Scientist: The target is a bacterial carbohydrate kinase family protein, possibly a single domain of it: MAEQTKTKRICVTKGAHGAVLLCDGALYYNSGYKIKVKDTVGAGDAFLASLISQLLRKENPQDAINFACGVGALVAQSEGANPKLSLKDINAFINP

The starting minibinder is: SNDDDAEEVANIPIPSKAPTLRLPENLKMEEAIKYVAKFIREKAAGVPILRIKVGDEELLVVRKQ

Folding the sequences together gives this model.
């Protein structure tokens, strides 16, 4: 039985300029969050992990890319590669 | 612009071969970050297109910059 690989989800990341997500035939945009960059190590990793985590929970795709961009920005604004972030802090940052 | 982004996404070649991470299901976000970080460091450093799979779901990632 052949495994069917259907690429229904494509994310193009643009660093400080955010990302574009193709999800099931529709496009969702986030232009990034303006921050004072402190340490970019781990920001891309956190973005990707949080994006896939949100999509697995079947969150709205716009909310998913907003959340992932927010997580990436908070990591880049923080010291260290894996700052401790709460859902409260993330939601407050993306919804000021 | 959104029009430029839409055209770019529509024209992305779907690679038959890209570094692929199969991520365990039900990870906490902190754990998932560690898996992604290890994968990028070991298998995808400087690679513009990669794939992440979890269960039946797949995400193709195109990294610009």
């Amino acid at each position: 039985m052949a495994e069917q690989t259907k690429t229904k989800r494509i994310c193009v990341t643009k660093g400080a300029h955010g990302a574009v997500l193709l999800c099931d035939g529709a496009l969702y945009y986030n232009s990034g969050y303006k921050i004072k960059v402190k340490d970019t190590v781990g920001a891309g990793d956190a973005f990707l992990a949080s994006l896939i985590s949100q999509l697995l929970r079947k969150e709205n795709p716009q909310d998913a890319i907003n959340f992932a961009c927010g997580v990436g920005a908070l990591v880049a604004q923080s010291e260290g590669a894996n700052p401790k972030l709460s859902l409260k802090d993330i939601n407050a940052f993306i919804n000021p | 612009s959104n029009d430029d982004d839409a055209e770019e996404v529509a024209n992305i070649p779907i690679p038959s071969k890209a570094p692929t991470l199969r991520l365990p299901e039900n990870l906490k976000m902190e754990e998932a970050i560690k898996y992604v970080a290890k994968f990028i460091r070991e298998k995808a450093a400087g690679v513009p297109i990669l794939r992440i799979k979890v269960g039946d779901e797949e995400l193709l990632v195109v990294r610009k910059q």

All structures and outcomes here come from computed predictions, not from measurements.

What does Glu58→Pro do in the binder's third strand?

Colleague: The modelled interface improves, and this variant becomes the incumbent. Glu58 hydrogen-bonds to target Thr7, whereas proline only grazes target Arg9. The binder resettles, with Val61 taking over from Leu60 in backbone pairing with target Arg9 and Cys11. Binder Ala6 and Val9 gain contacts with target Leu27 and Ile10, while Asn2 leaves target Tyr29 and Asp5 loses its salt bridge to target Lys14. Proline's constrained backbone may favor this new alignment.

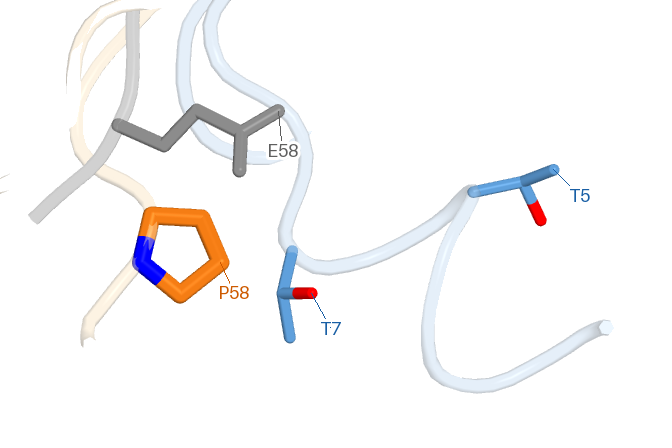
Glu58→Pro near target Thr5 and Thr7, with the old side chain gray, the new one orange and target residues blue. Dashes in these pictures mark polar contacts in a single prediction; a bond that most other predictions lack is treated as absent in the text.

Scientist: With Pro58 kept, what about Pro24→Val in a loop?

Colleague: Predicted affinity falls. Proline makes no lasting contact, and valine just brushes target Leu56. The binder moves, recovering its original Asn2 and Asp5 contacts but losing those just gained by Ala6 and Val9. Proline may help by stiffening the loop.

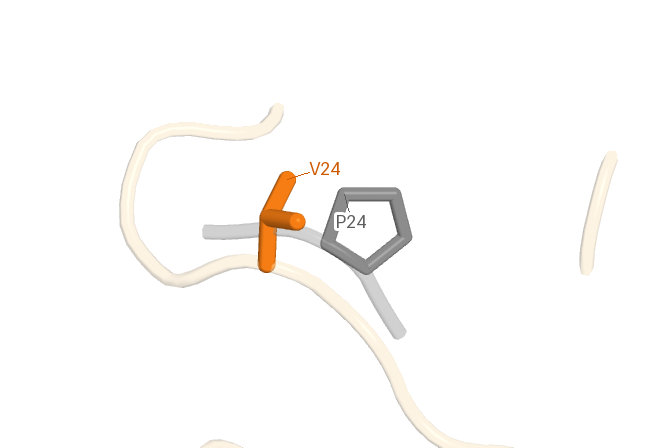
Pro24→Val, with no target residue close enough to draw.

Scientist: And Pro24→Val together with Met29→Ile and Lys64→Phe?

Colleague: The modelled interface deteriorates. Val24 stays clear of the target. Ile29 keeps methionine's contact with target Ser50 but not Phe67, and Phe64 rests on target Val12, where lysine only skimmed Thr13. As the binder repositions, Leu59 loses its hold on target Arg9, Ile52 and Leu56. No single mutation can be blamed.

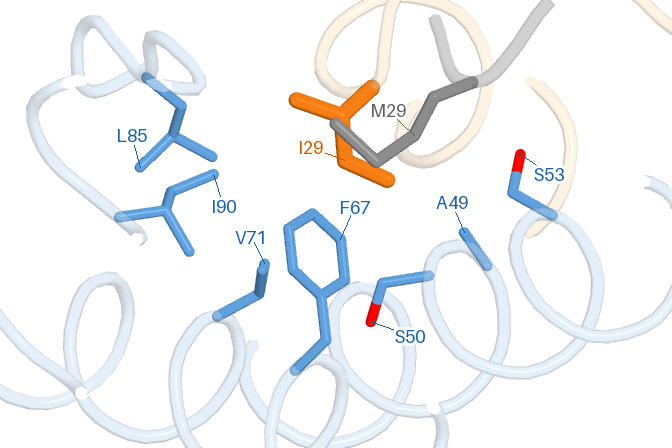
Met29→Ile with target Ala49, Ser50, Ser53 and Phe67 among the residues shown.

Scientist: What does Met29→Ile do alone, in the second helix?

Colleague: Predicted affinity holds steady, so the incumbent stays. The side chain trades target Ser50 and Phe67 for Arg57, suggesting that methionine's particular contacts are dispensable.

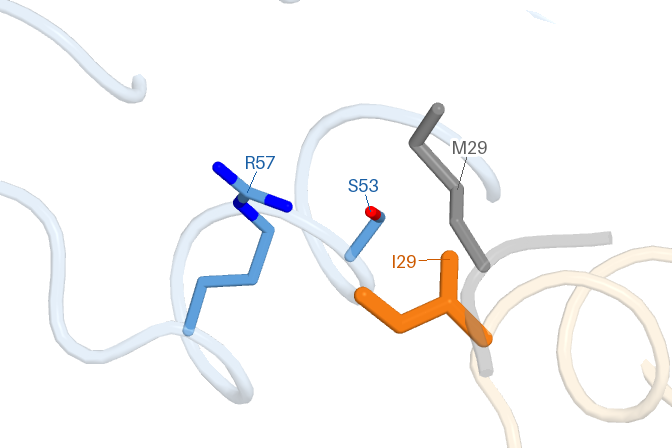
Met29→Ile beside target Ser53 and Arg57, with the old binder overlaid on the new pose.

Scientist: How about Thr20→Val in the first strand?

Colleague: There is no appreciable change. Neither of these similarly shaped residues engages the target, and a new contact between binder Ala37 and target Asp45 brings no evident benefit.

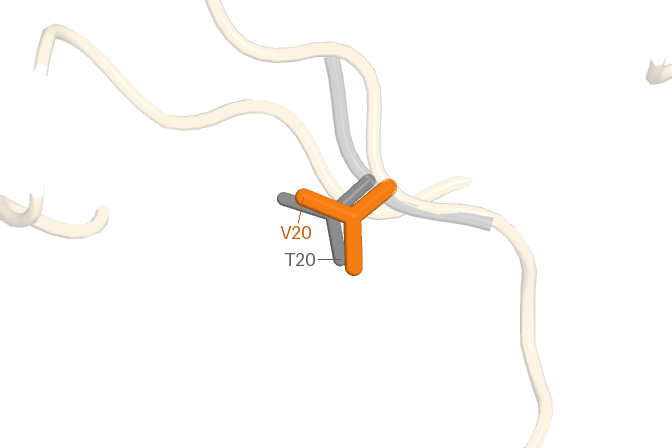
Thr20→Val, with no target residue within drawing range.

Scientist: And Val9→Gly in the first helix?

Colleague: That lowers predicted affinity. Valine nestles against Ile10, Leu22 and Leu27, a hydrophobic patch on the target's strands. Glycine reaches none of them, and binder Ala6 also loses Leu27. The patch probably needs a nonpolar side chain over it, and glycine may loosen the helix too.

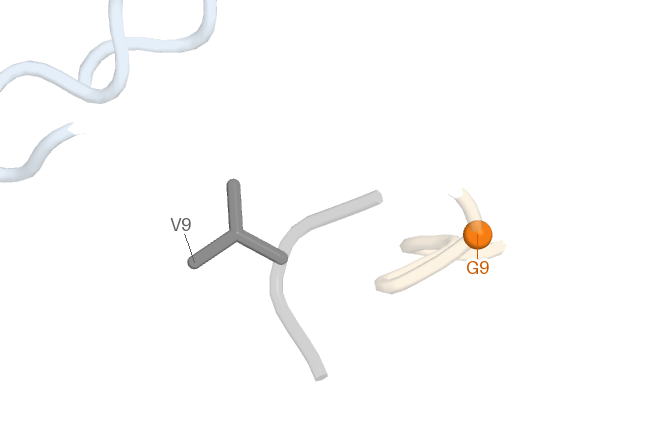
Val9→Gly, with the old binder overlaid and no target residue near enough to show.

Scientist: What happens with Leu59→Phe in the third strand?

Colleague: The modelled interface deteriorates. Leucine lies against Ile52 and Leu56 on the target's helix, and its backbone hydrogen-bonds to target Arg9. Phenylalanine gives these up, leaning on Arg9 and Leu55 instead, while binder Leu60 loses target Leu51 and Leu55. Both residues are hydrophobic, so shape seems to matter, with the ring perhaps displacing its neighbor.

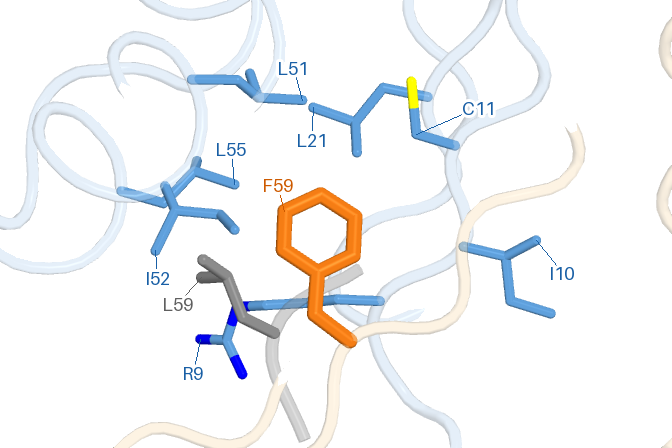
Leu59→Phe amid target residues including Arg9, Leu51, Ile52 and Leu55, with the old binder overlaid.

Scientist: What about Ala10→Glu in the first helix?

Colleague: Predicted affinity is essentially unchanged. Alanine lightly touches target Ile10 and Leu22. Glutamate sits more firmly on Leu22, and a backbone hydrogen bond to target Lys8 appears, but these additions bring no net gain.

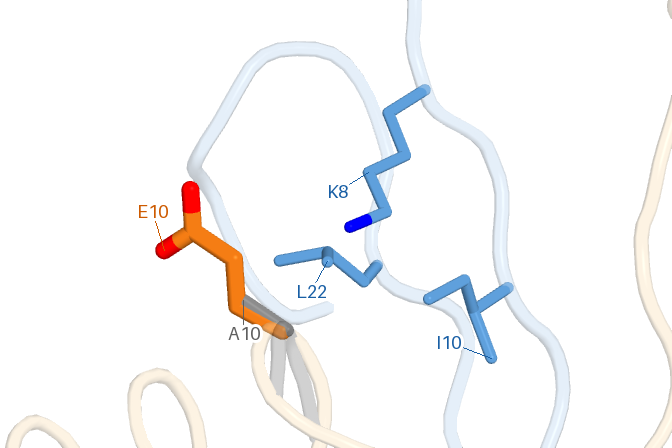
Ala10→Glu beside target Lys8, Ile10 and Leu22.

Scientist: How do Pro13→Val, Pro24→Val and Lys64→Phe fare together?

Colleague: Predicted affinity falls sharply. Neither loop position contacts the target, before or after. Phe64 meets target Val12 and pairs with the backbone of Thr13, but the binder shifts, pulling Ala6 and Val9 off the hydrophobic patch. Losing both prolines may loosen the fold, though their effect cannot be separated from phenylalanine's.

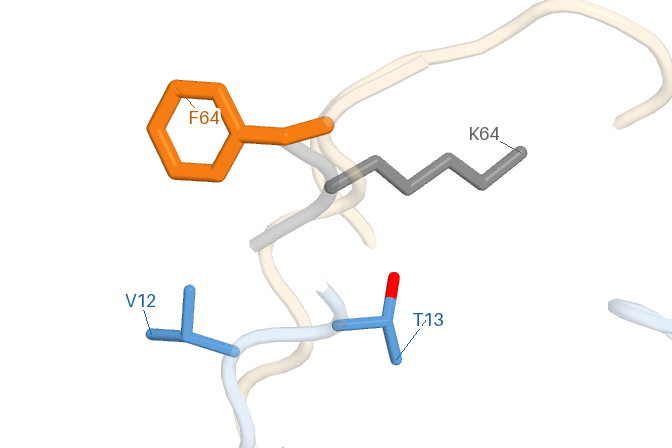
Lys64→Phe next to target Val12 and Thr13.

Scientist: And Ile33→Glu in the second helix?

Colleague: The modelled interface scores about the same. Both side chains rest against target Ala49, although binder Val54 loses target Leu56. Glutamate's nonpolar stem may be enough for that small contact.

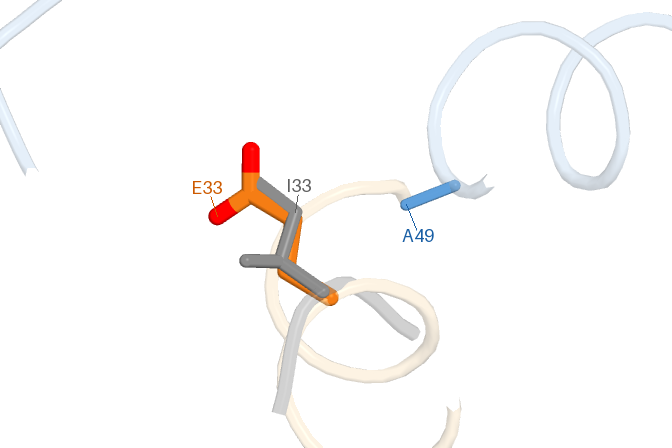
Ile33→Glu beside target Ala49.

Scientist: What does Lys64→Arg do at the end of the third strand?

Colleague: Predicted affinity drops. Where lysine only skims target Thr13, arginine pairs with its backbone and lies against target Lys14, bringing like charges together. The binder moves, costing Ala6 its contact with target Leu27 and Leu59 its hydrogen bond to target Arg9. Repulsion might contribute, but so might the rearrangement.

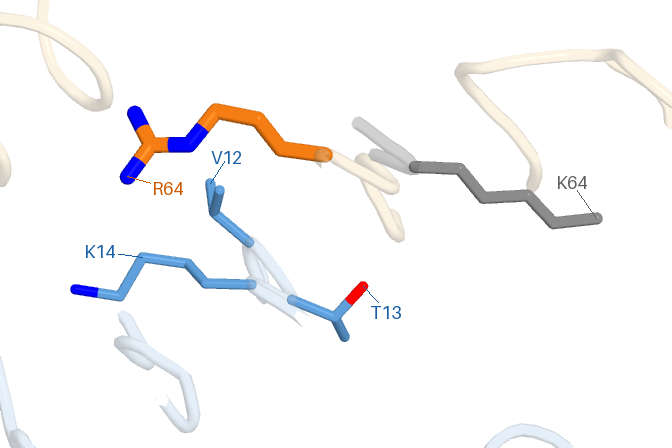
Lys64→Arg near target Val12, Thr13 and Lys14, with the old binder overlaid.

Scientist: And Lys64→His?

Colleague: Here too the modelled interface deteriorates. Histidine also pairs with target Thr13 and touches Lys14, while binder Gln65 loses its own Thr13 pairing and Ala6 leaves target Leu27. Histidine is mostly uncharged, so repulsion cannot explain both results. Drawing position 64 onto Thr13 may instead disturb the incumbent's alignment.

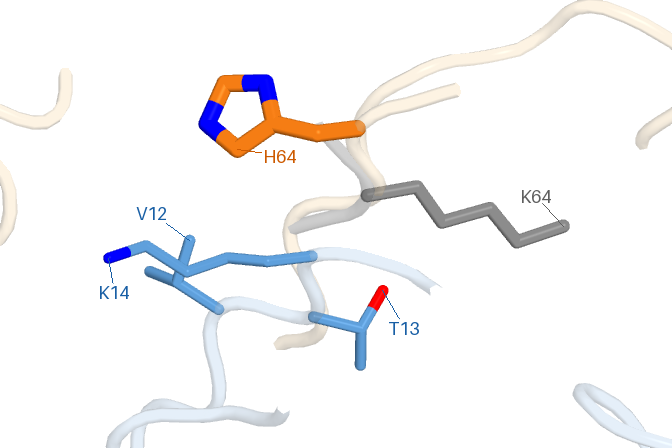
Lys64→His near target Val12, Thr13 and Lys14.

Scientist: What about Leu60→Gln in the same strand?

Colleague: The modelled interface deteriorates severely. Leucine sits between Arg9 and Ile10 on the target's strand and Leu51 and Leu55 on its helix. Glutamine retains only the Ile10 side-chain contact and pairs with the backbone of Arg9 and Cys11, as position 60 did in the starting design. Binder Leu59 also loses target Arg9 and Leu56. A polar amide probably suits this greasy groove poorly, letting the strand slip.

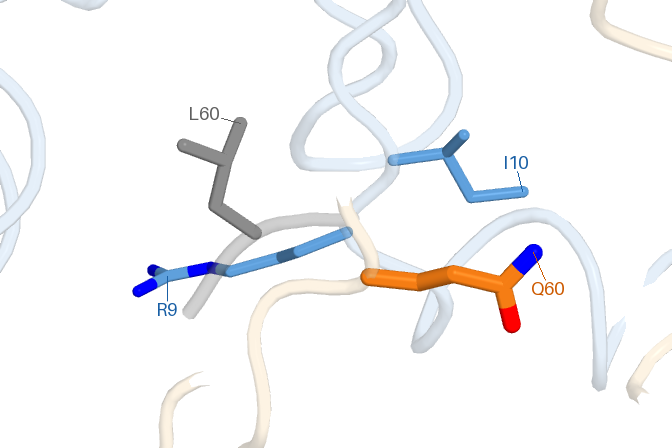
Leu60→Gln with target Arg9 and Ile10, the old binder overlaid on the new pose.

Scientist: How does Val36→Gln fare in the second helix?

Colleague: Predicted affinity falls. Valine fits against Asp45, Leu48 and Ala49 on the target's helix. Glutamine keeps Ala49 and hydrogen-bonds to Ser53, but the binder shifts, and its Met29 and Ile33 lose target Ser50 and Ala49. The new bond apparently cannot replace a compact nonpolar fit.

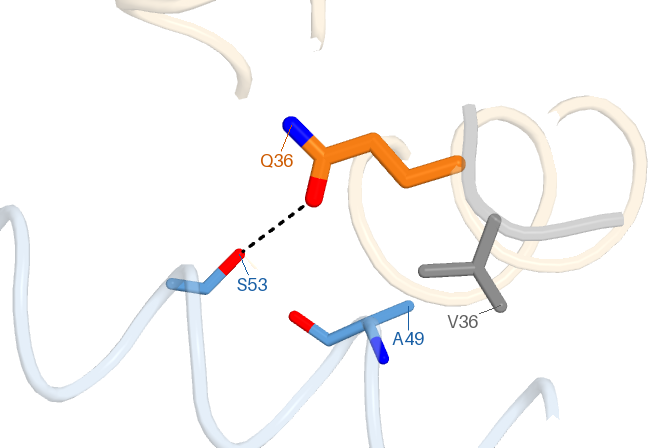
Val36→Gln beside target Ala49 and Ser53, with the old binder overlaid.

Scientist: What comes of Asp5→Val, Ala32→Ile and Val61→Met together?

Colleague: The prediction stays level. Val5 replaces a hydrogen bond to target Tyr29 with nonpolar contact. Ile32 extends beyond target Ala49 to Ile52 and Ser53, and Met61 keeps the backbone pairing while adding target Ile10. Gains and losses could be cancelling, and the incumbent stands.

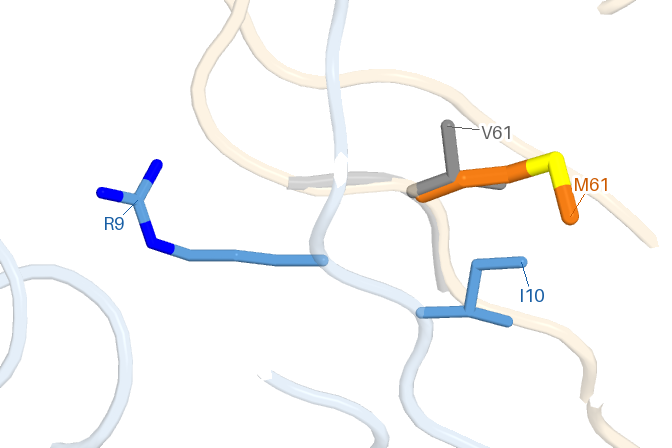
Val61→Met beside target Arg9 and Ile10.

Scientist: And Ser1→Phe, Asp5→Phe and Ile40→Arg?

Colleague: The modelled interface deteriorates. Unlike serine, Phe1 reaches the target, around Lys14, Val20 and Tyr29. Phe5 swaps the Tyr29 hydrogen bond for target Val12, Lys14 and Val20. Arg40 forms a salt bridge with target Asp45, which isoleucine only brushed. Yet the binder moves, breaking its Val9, Ile33 and Leu59 links to target Leu27, Ala49 and Arg9, respectively. The new contacts seem to come at the expense of established ones.

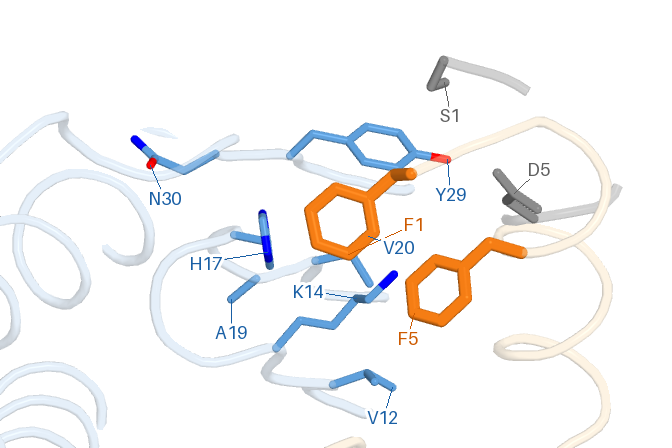
Ser1→Phe and Asp5→Phe near target residues including Val12, Lys14, Val20 and Tyr29, with the old binder overlaid.

Scientist: What does Val61→Ser do in the third strand?

Colleague: Predicted affinity hardly moves. Serine preserves the backbone hydrogen bonds to target Arg9 and Cys11, as methionine does. This position appears to work through its main chain, leaving latitude in the side chain.

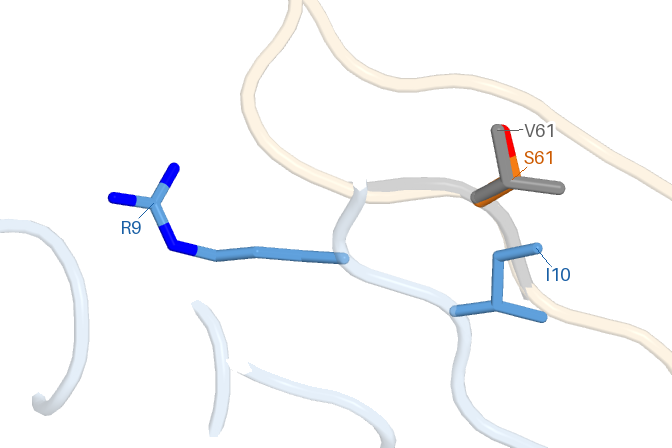
Val61→Ser beside target Arg9 and Ile10.

Scientist: How about Ser16→Asp, Met29→Ile and Ala32→Leu?

Colleague: Predicted affinity rises, making this the incumbent. Loop position 16 stays off the target, and Ile29 exchanges target Ser50 and Phe67 for glancing contacts with Ser53, Leu56 and Arg57. Leu32 spans target Ala49, Ile52 and Ser53, where alanine reached only Ala49. Binder Ala10 gains a backbone hydrogen bond to target Lys8, and Ile33 reaches target Asp45. Fuller coverage of the helix is a plausible cause, but Ile32 touched the same residues in a variant that gained nothing, so the credit belongs to the combination.

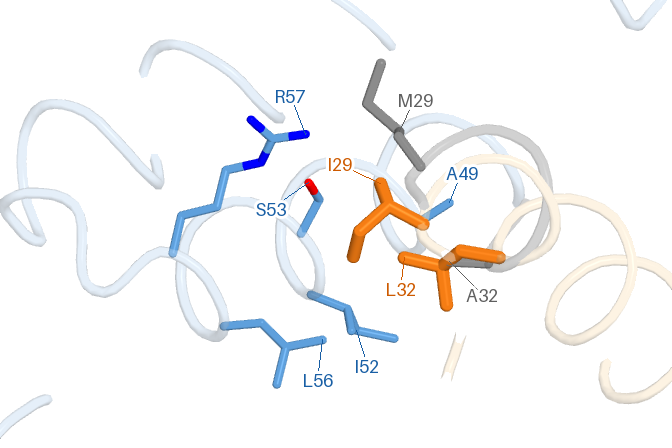
Met29→Ile and Ala32→Leu along target Ala49, Ile52, Ser53, Leu56 and Arg57, with the old binder overlaid.

Scientist: On that background, what do Ala10→Lys, Leu59→Ile and Lys64→Arg do?

Colleague: Predicted affinity falls steeply. Lys10 loses the bond to target Lys8. Ile59 touches target Arg9 but surrenders the hydrogen bond to it, along with target Ile52 and Leu56. Arg64 engages target Val12 and Thr13, and the binder shifts, taking Leu32 off target Ile52. This echoes the earlier losses at positions 59 and 64, without isolating a cause.

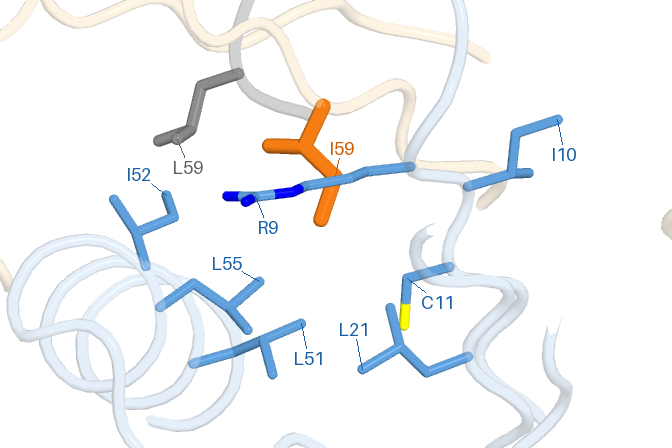
Leu59→Ile amid target residues including Arg9, Leu51, Ile52 and Leu55, with the old binder overlaid.

Scientist: Which design comes out best overall?

Colleague: The one carrying Ser16→Asp, Met29→Ile, Ala32→Leu and Glu58→Pro. Its modelled interface is confident and far better than the starting one. Its sequence is: SNDDDAEEVANIPIPDKAPTLRLPENLKIEELIKYVAKFIREKAAGVPILRIKVGDEPLLVVRKQ

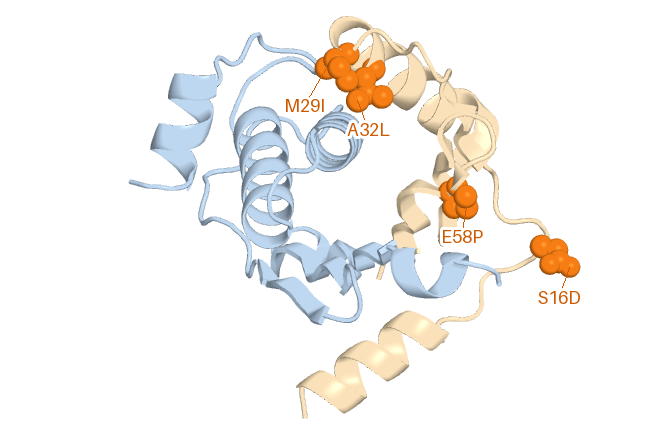
The final complex, with the target pale blue, the binder pale orange and side chains that differ from the start as orange spheres.

Scientist: So what does this target want from a binder?

Colleague: The predictions favor a strand that pairs with target Arg9, Cys11 and Thr13 through the backbones of binder Val61, Arg63 and Gln65, with proline at 58. They favor leucines at binder positions 59 and 60 against the target's hydrophobic helix face, from Leu51 to Leu56. Compact nonpolar side chains suit position 9, over target Ile10, Leu22 and Leu27, and position 36, beside target Leu48 and Ala49. Leucine at 32 is favored as part of its combination, while positions 20, 29, 33 and 61 tolerate the substitutions tried.

They disfavor glutamine at 36 or 60, phenylalanine at 59, glycine at 9, and replacing Pro24 or Lys64. An extra hydrogen bond or salt bridge tends not to pay when the binder gives up its hydrophobic contacts or strand alignment to make it.